# Designing a minibinder for a Sulfitobacter integrase DNA-binding domain-containing protein

The target is an integrase DNA-binding domain-containing protein from Sulfitobacter.

Target sequence: MFSIFHKLTEADAQRAAVGRHAAGRGLSLCRDESGAAEWTLDFEMNGERRELRLGAYPEMSVKVARAEAAKWRRLVRSGFDPTIQQEKIRADAARNLHQFYC

Starting binder: SSEFEKKMNKLLALLKKNANTPEGKQQLQKAKNFFSIVMDDVELMMDNAKESGSGSLKEVEKYLDKMAQKRLKHFKKKNKPVIDKVLASQ

Backbone model:
Amino acid sequence: MFSIFHKLTEADAQRAAVGRHAAGRGLSLCRDESGAAEWTLDFEMNGERRELRLGAYPEMSVKVARAEAAKWRRLVRSGFDPTIQQEKIRADAARNLHQFYC
Amino acid sequence: SSEFEKKMNKLLALLKKNANTPEGKQQLQKAKNFFSIVMDDVELMMDNAKESGSGSLKEVEKYLDKMAQKRLKHFKKKNKPVIDKVLASQ
């Protein structure tokens, strides 16, 4: 039996108390004191630990969060730093909105 | 743990023990990447089977373990010269 299949279920995510809850392979659900929850993905790049925010729970389910983590893990394996990509995508989107709506 | 995970963790432990050279560190990273690829595939295939209402999730897991072990056998064959070299460098 693969060890990762029982780490965090959808029921576990719904009931998660305040704190950080491991979902396996660097994926965590983080619930704050307001009751809001978000997914994070920890990874290593060039010997440094990095953290990527994936999205909010429950909008992003456990299954979707695992799929998103897999996509970012693929980019990390190719040598791409996803934290740089997120900032670049945000900056490009803001610039494009100003161009098109101004 | 699955048989794939047991075999993979043993390989990673051996490579980590011998990761004192650039070649050893490179082979360790290649093995870690392979493990990550296979585990991504296994996770997604199991999640899809659960959503589709597959009749036997135990049989799906056995199939995935067998598939993963087959991939590991191929990885070991492809990388055998480098793996043997790295493990012999002690």

All structures and binding effects here are computed predictions, and none has been measured.

## Design 1: S36A+M46A

The S36A+M46A variant is predicted to be a worse binder than the starting sequence, our initial working design. The binder's S36, in helix 2, hydrogen-bonds to target R25 and R77. Alanine keeps the backbone bond to R25 but, lacking a hydroxyl, merely rests against R77. Binder A46 still reaches target F5, as methionine did, although nearby V42 loses touch with that ring. Either the missing hydroxyl or the thinner hydrophobic cover could be responsible, and both mutations are dropped.

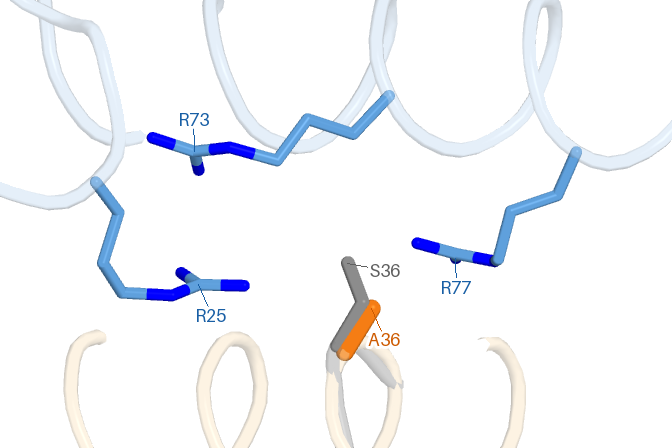
S36A beside target R25, R73 and R77, with the old side chain in gray, the new one in orange and target residues in blue. Dashes in these pictures mark polar contacts in a single prediction; a bond that most other predictions lack is treated as absent in the text.

## Design 2: I37M

I37M produces tighter predicted binding than the working design. Both side chains lie against target R77 from helix 2, and a salt bridge appears between binder K32 and target E44. Arginine has a greasy stem beneath its charged tip, and flexible methionine may follow it more comfortably than branched isoleucine does. I37M joins the working design.

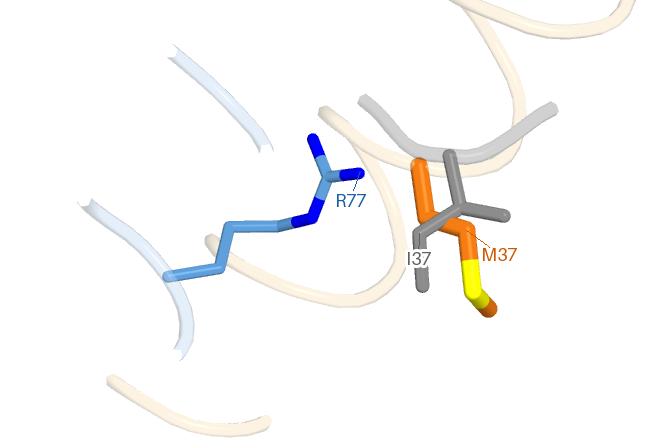
I37M next to target R77.

## Design 3: S2W

According to the prediction, S2W binds worse than the working design. In the binder's N-terminal loop, S2 makes a backbone-to-backbone hydrogen bond with target M1 and touches F2. Tryptophan trades these for contacts with target I4 and F5. Binder E5 also loses its bond to the backbone of target S3, while binder V42 and E43 lose target F2 and I4, respectively. The big ring seems to find a hydrophobic spot at its neighbors' expense, so serine stays.

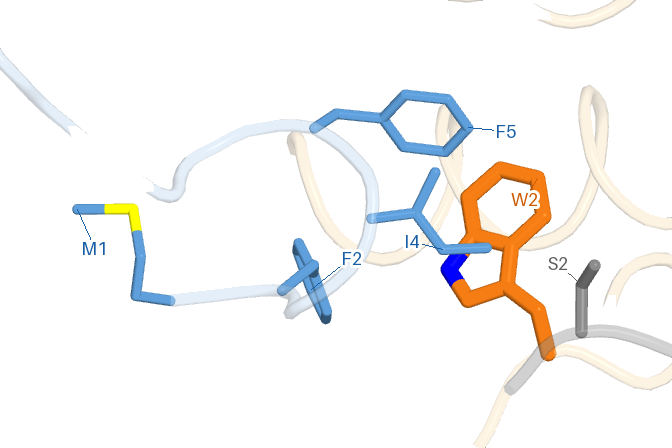
S2W with target M1, F2, I4 and F5.

## Design 4: S2N

S2N appears to have little effect on predicted binding. Asparagine preserves the backbone bond to target M1 and the contact with F2, and also leans on M1. A backbone bond needs no particular side chain, which probably explains why another small polar residue fits where tryptophan is disruptive. With no clear gain, the working design keeps serine.

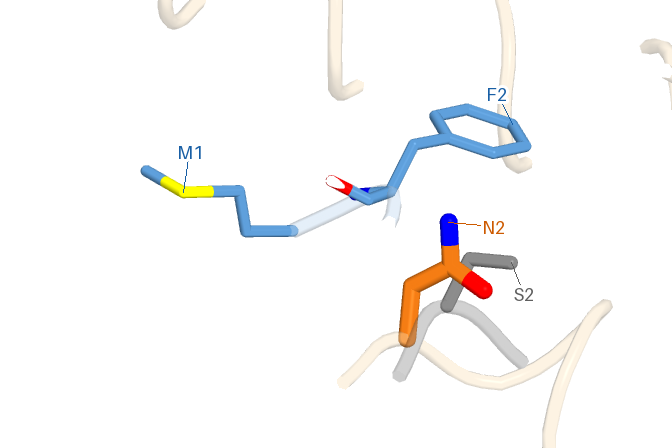
S2N with target M1 and F2.

## Design 5: E5A

Against this target, E5A is modelled as a worse binder than the working design. From helix 1, the binder's E5 lies against target F2 and hydrogen-bonds to both the backbone and side chain of target S3. Alanine has neither the reach nor the carboxylate, and makes no stable contact. Binder S2, E43 and E61 each lose a contact too, suggesting that E5 helps hold the target's N-terminus in place. The glutamate stays.

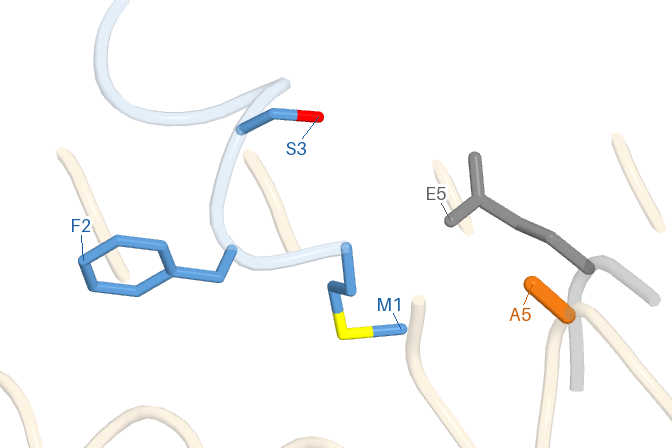
E5A near target M1, F2 and S3.

## Design 6: L64Y

Compared with the working design, L64Y gives roughly equivalent predicted binding. The binder's L64, in helix 3, only grazes target F2, and tyrosine does the same. Putting an aromatic ring near another does not guarantee useful packing, and the mutation is not kept.

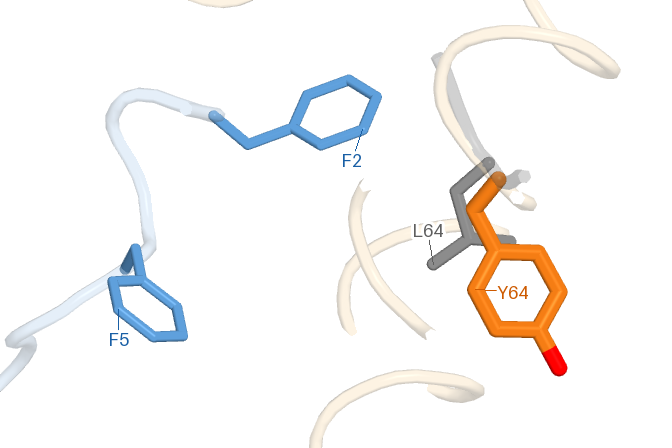
L64Y near target F2 and F5.

## Design 7: E61P

The prediction has E61P binding about as well as the working design. The binder's E61, in helix 3, touches target M1, F2 and F5 and hydrogen-bonds to the F2 backbone. Proline retains only the F5 contact, and binder M37 slips off target R77. The contacts don't explain why these losses cost so little, but a well-connected residue is evidently not always essential. The working design is unchanged.

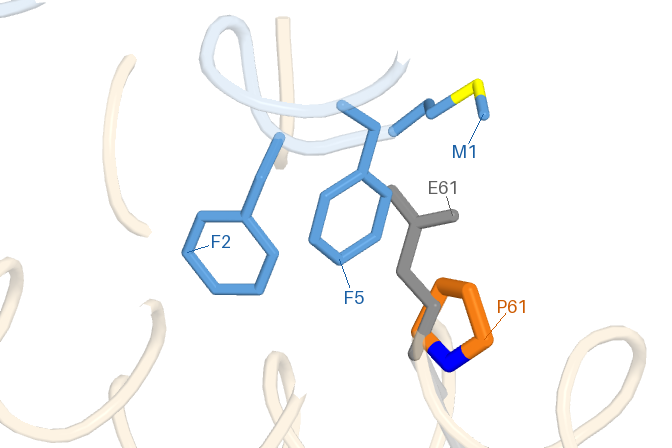
E61P with target M1, F2 and F5.

## Design 8: D65E

D65E appears to improve binding in the model. The binder's D65, in helix 3, sits against target F2, whereas the longer glutamate only brushes it. The gains come along binder helix 2, where L44 meets target A67, D47 forms a salt bridge with target R66, and N48 hydrogen-bonds to target K63. The bridge from binder K32 to target E44 disappears.

Glutamate keeps the charge and generally suits helices better than aspartate, so the benefit may be indirect, through how the binder's helices settle. D65E is carried forward alongside I37M.

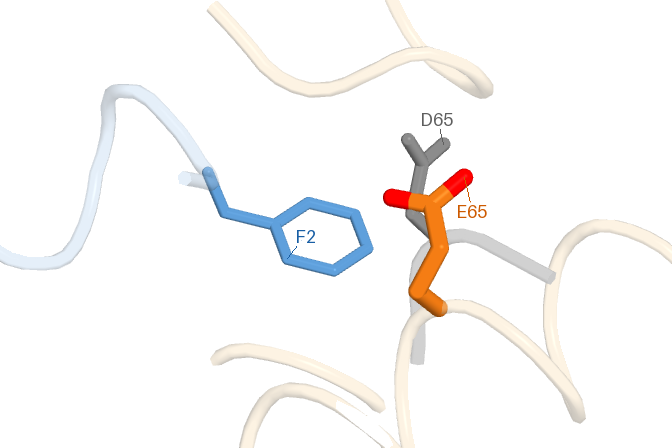
D65E next to target F2.

## Design 9: E5T

The E5T variant is expected to be a worse binder than the working design. Threonine only skims target F2 and makes neither of glutamate's hydrogen bonds to target S3. Binder E43 also loses its contacts with target R66, and binder E61 its bond to the target F2 backbone. Taken with E5A, this suggests that the position needs glutamate's reach or charge, and that a short polar residue is no substitute. E5 stays.

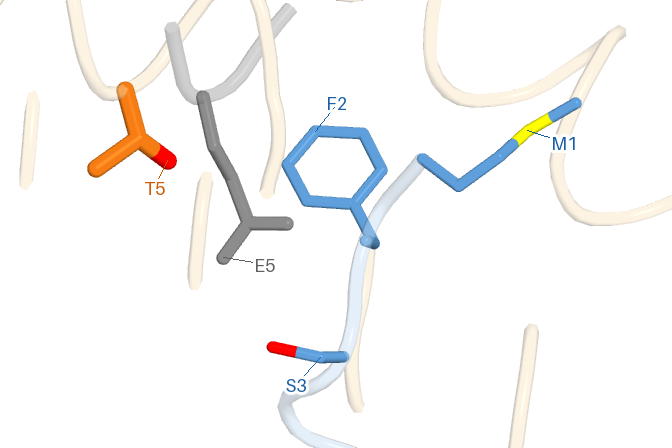
E5T near target M1, F2 and S3.

## Design 10: L64F

L64F gives looser predicted binding than the working design. The binder's leucine now lightly touches both target F2 and F5, while phenylalanine brushes only F2. Binder V42 loses target F5, and binder D47 loses its bridge to target R66. Neither aromatic tried here builds a firm contact. It is unclear why tyrosine was neutral and this one is not, though tyrosine was tested before D65E changed the neighboring residue. Leucine stays.

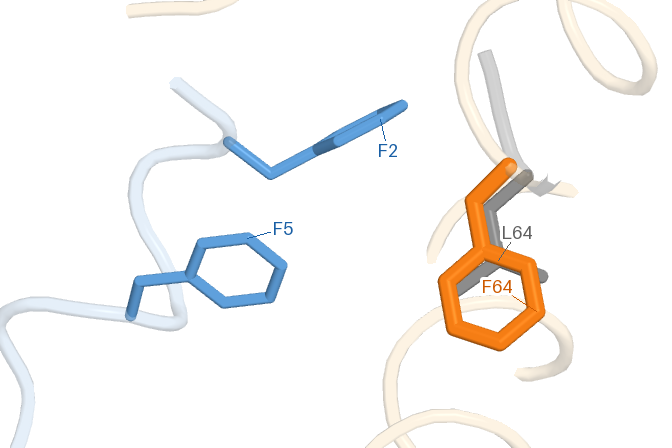
L64F near target F2 and F5.

## Design 11: E43Y

According to the prediction, E43Y binds far worse than the working design. The binder's E43, in helix 2, now bridges two target arginines, R25 and R66, and also touches target I4. Tyrosine rests on R25 and hydrogen-bonds to the target S3 backbone, but forms no salt bridge. Binder M39, V42 and L44 each lose a hydrophobic contact as well. A bulky neutral ring seems a poor exchange for an acid between two positive charges, so E43 remains.

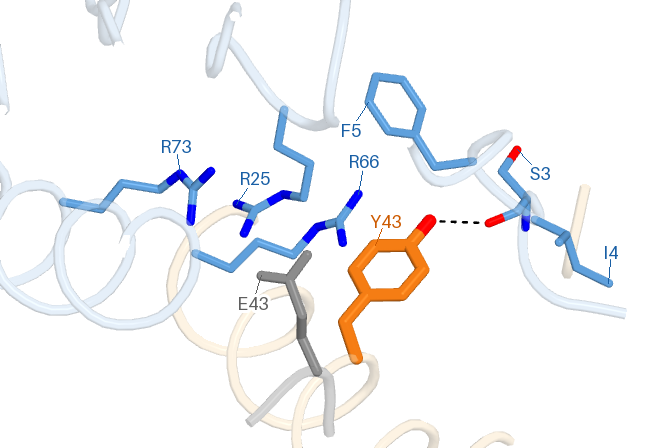
E43Y among target S3, I4, F5, R25, R66 and R73.

## Design 12: D47Y

D47Y appears to impair predicted binding severely. One turn further along helix 2, the binder's D47 touches target K63 and pairs with R66. Tyrosine finds no lasting contact, and binder N48 loses its bond to K63. The charge is gone and the rigid ring offers nothing in its place, though this design cannot tell us whether charge or shape matters more. The mutation is discarded.

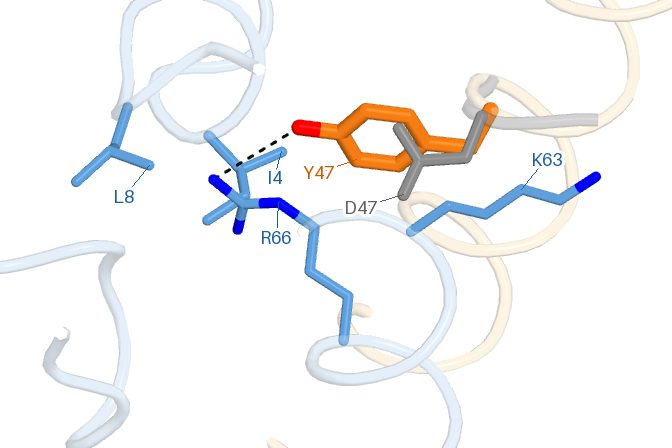
D47Y near target I4, L8, K63 and R66.

## Design 13: N33Y+A68W

The N33Y+A68W variant is predicted to be a much worse binder than the working design. Beforehand, binder N33 in helix 2 lies against target R77, and binder A68 in helix 3 just reaches target F2. Afterward, the model cannot place the binder reliably, so there are no new contacts to interpret. Crowding by either large ring is plausible but unproven, and neither is kept.

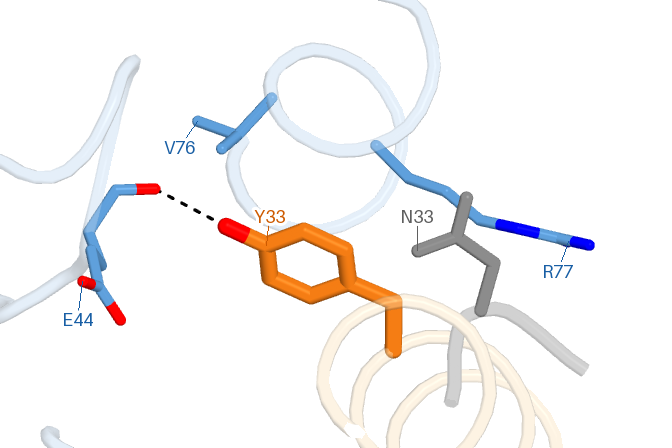
N33Y with target E44, V76 and R77.

## Design 14: F4I+L44E

F4I+L44E produces looser predicted binding than the working design. Binder F4, in helix 1, contacts target F2, and binder L44, in helix 2, contacts target A67. Neither replacement holds a steady contact, and binder D47 and N48 lose their polar links to target R66 and K63. Isoleucine may be too short to reach the ring, and glutamate is a poor partner for alanine's methyl group. Their effects can't be separated, and both are dropped.

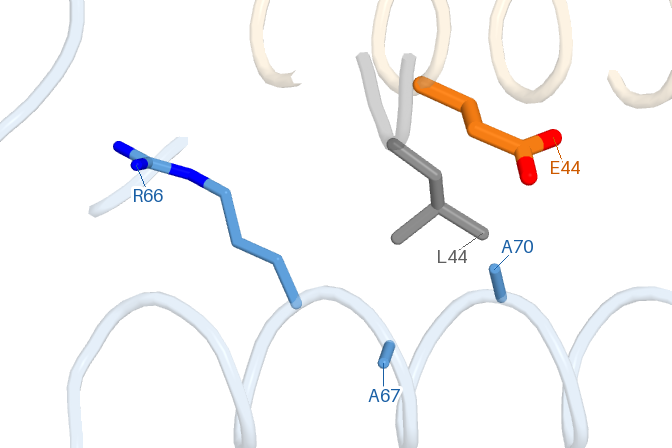
L44E near target R66, A67 and A70.

## Design 15: S36N

In the prediction, S36N binds far worse than the working design. Asparagine still hydrogen-bonds to target R25, but serine's backbone bond to R25 and its bond to target R77 are gone. Further along the helix, binder D47 loses its bridge to target R66. The site seems to suit a compact hydroxyl between the two arginines, which fits the result with S36A+M46A as well. Serine stays.

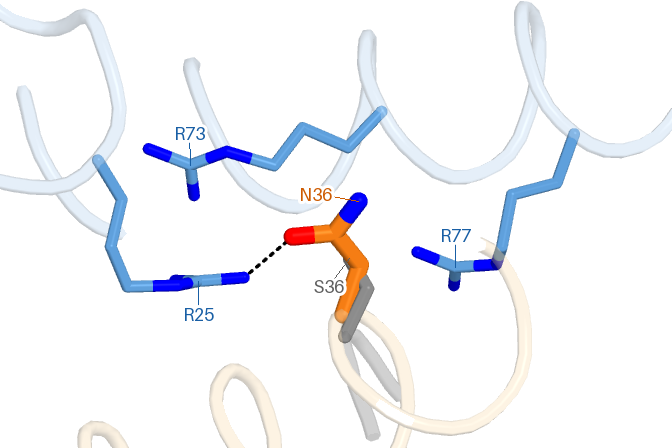
S36N beside target R25, R73 and R77.

## Design 16: E5A+V42T

E5A+V42T appears to weaken predicted binding greatly. Binder A5 again loses glutamate's hold on target F2 and S3. In helix 2, binder V42 touches target F2 and F5, while the similarly shaped but more polar threonine keeps only F2. Binder S36 also loses its bonds to target R25, and binder E43 its bridge to target R66. E5A alone was unfavorable in an earlier background, so V42T's share is uncertain. Neither is adopted.

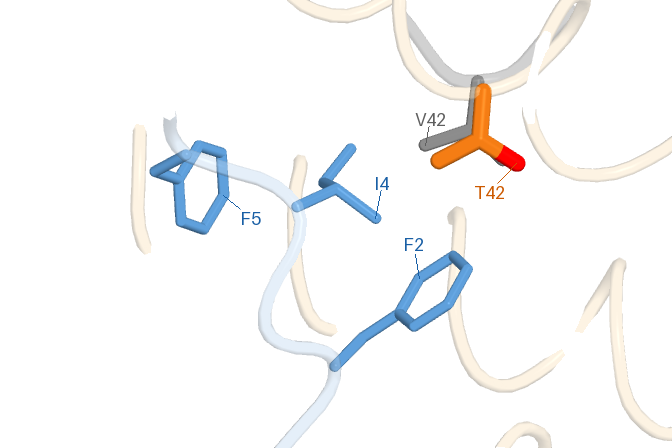
V42T with target F2, I4 and F5.

## Design 17: D47M+E51D

The D47M+E51D variant is predicted to be a better binder than the working design. Binder M47 gives up aspartate's salt bridge to target R66 but lies against both K63 and R66. Binder D51, also in helix 2, keeps glutamate's contact and salt bridge with target K63, while binder N48 loses its bond to that lysine.

Methionine may succeed where tyrosine does not because it can bend along the stems of these basic residues. Position 47 therefore need not be acidic, at least with D51 present. Neither mutation is tested alone, so the credit goes to the pair, and both are kept.

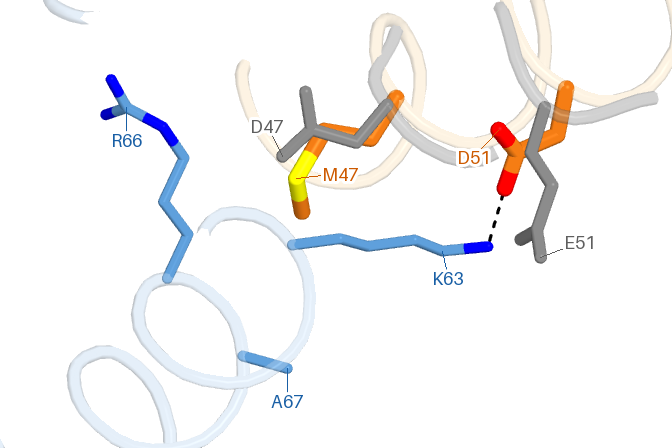
D47M+E51D with target K63, R66 and A67.

## What this target wants from a binder

The best design overall is I37M+D47M+E51D+D65E. It has a confidently modelled interface and is predicted to bind far better than the starting sequence.

Final binder: SSEFEKKMNKLLALLKKNANTPEGKQQLQKAKNFFSMVMDDVELMMMNAKDSGSGSLKEVEKYLEKMAQKRLKHFKKKNKPVIDKVLASQ

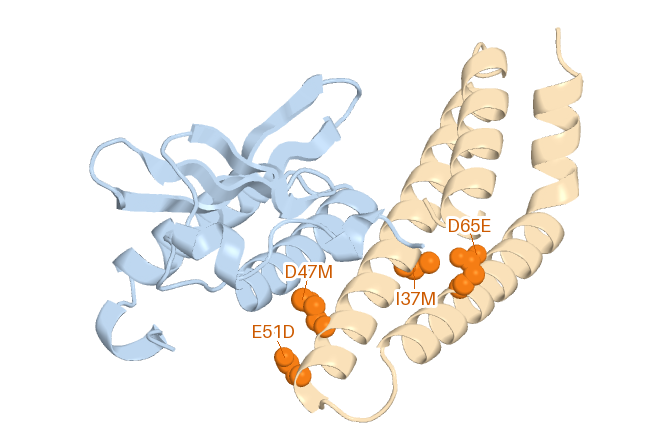
The final complex, with the target in pale blue, the binder in pale orange and the side chains that differ from the start as orange spheres.

The predictions favor a helix 2 that meets the target's basic residues with well-placed acids. Binder E43 bridges target R25 and R66, and binder D51 pairs with target K63. Binder D40 reaches target R25, R73 and R77, though it is never mutated. Between the charges, the model prefers a small serine at binder position 36 and methionines along the basic side chains, at 37 and, together with D51, at 47.

At the target's N-terminus, the predictions favor binder E5 for hydrogen bonding to target S3, and a small residue at binder position 2 that preserves the backbone bond to target M1. Hydrophobic binder residues F4, M39, V42 and M46 cover target F2 and F5, although their individual worth is not isolated. In binder helix 3, position 61 tolerates proline, and glutamate is preferred to aspartate at 65, probably indirectly.

The predictions argue against shortening binder E5, replacing S36 or removing E43's charge. They also discourage adding aromatic bulk, since none of the designs introducing a ring of phenylalanine, tyrosine or tryptophan improves predicted binding, and most make it worse.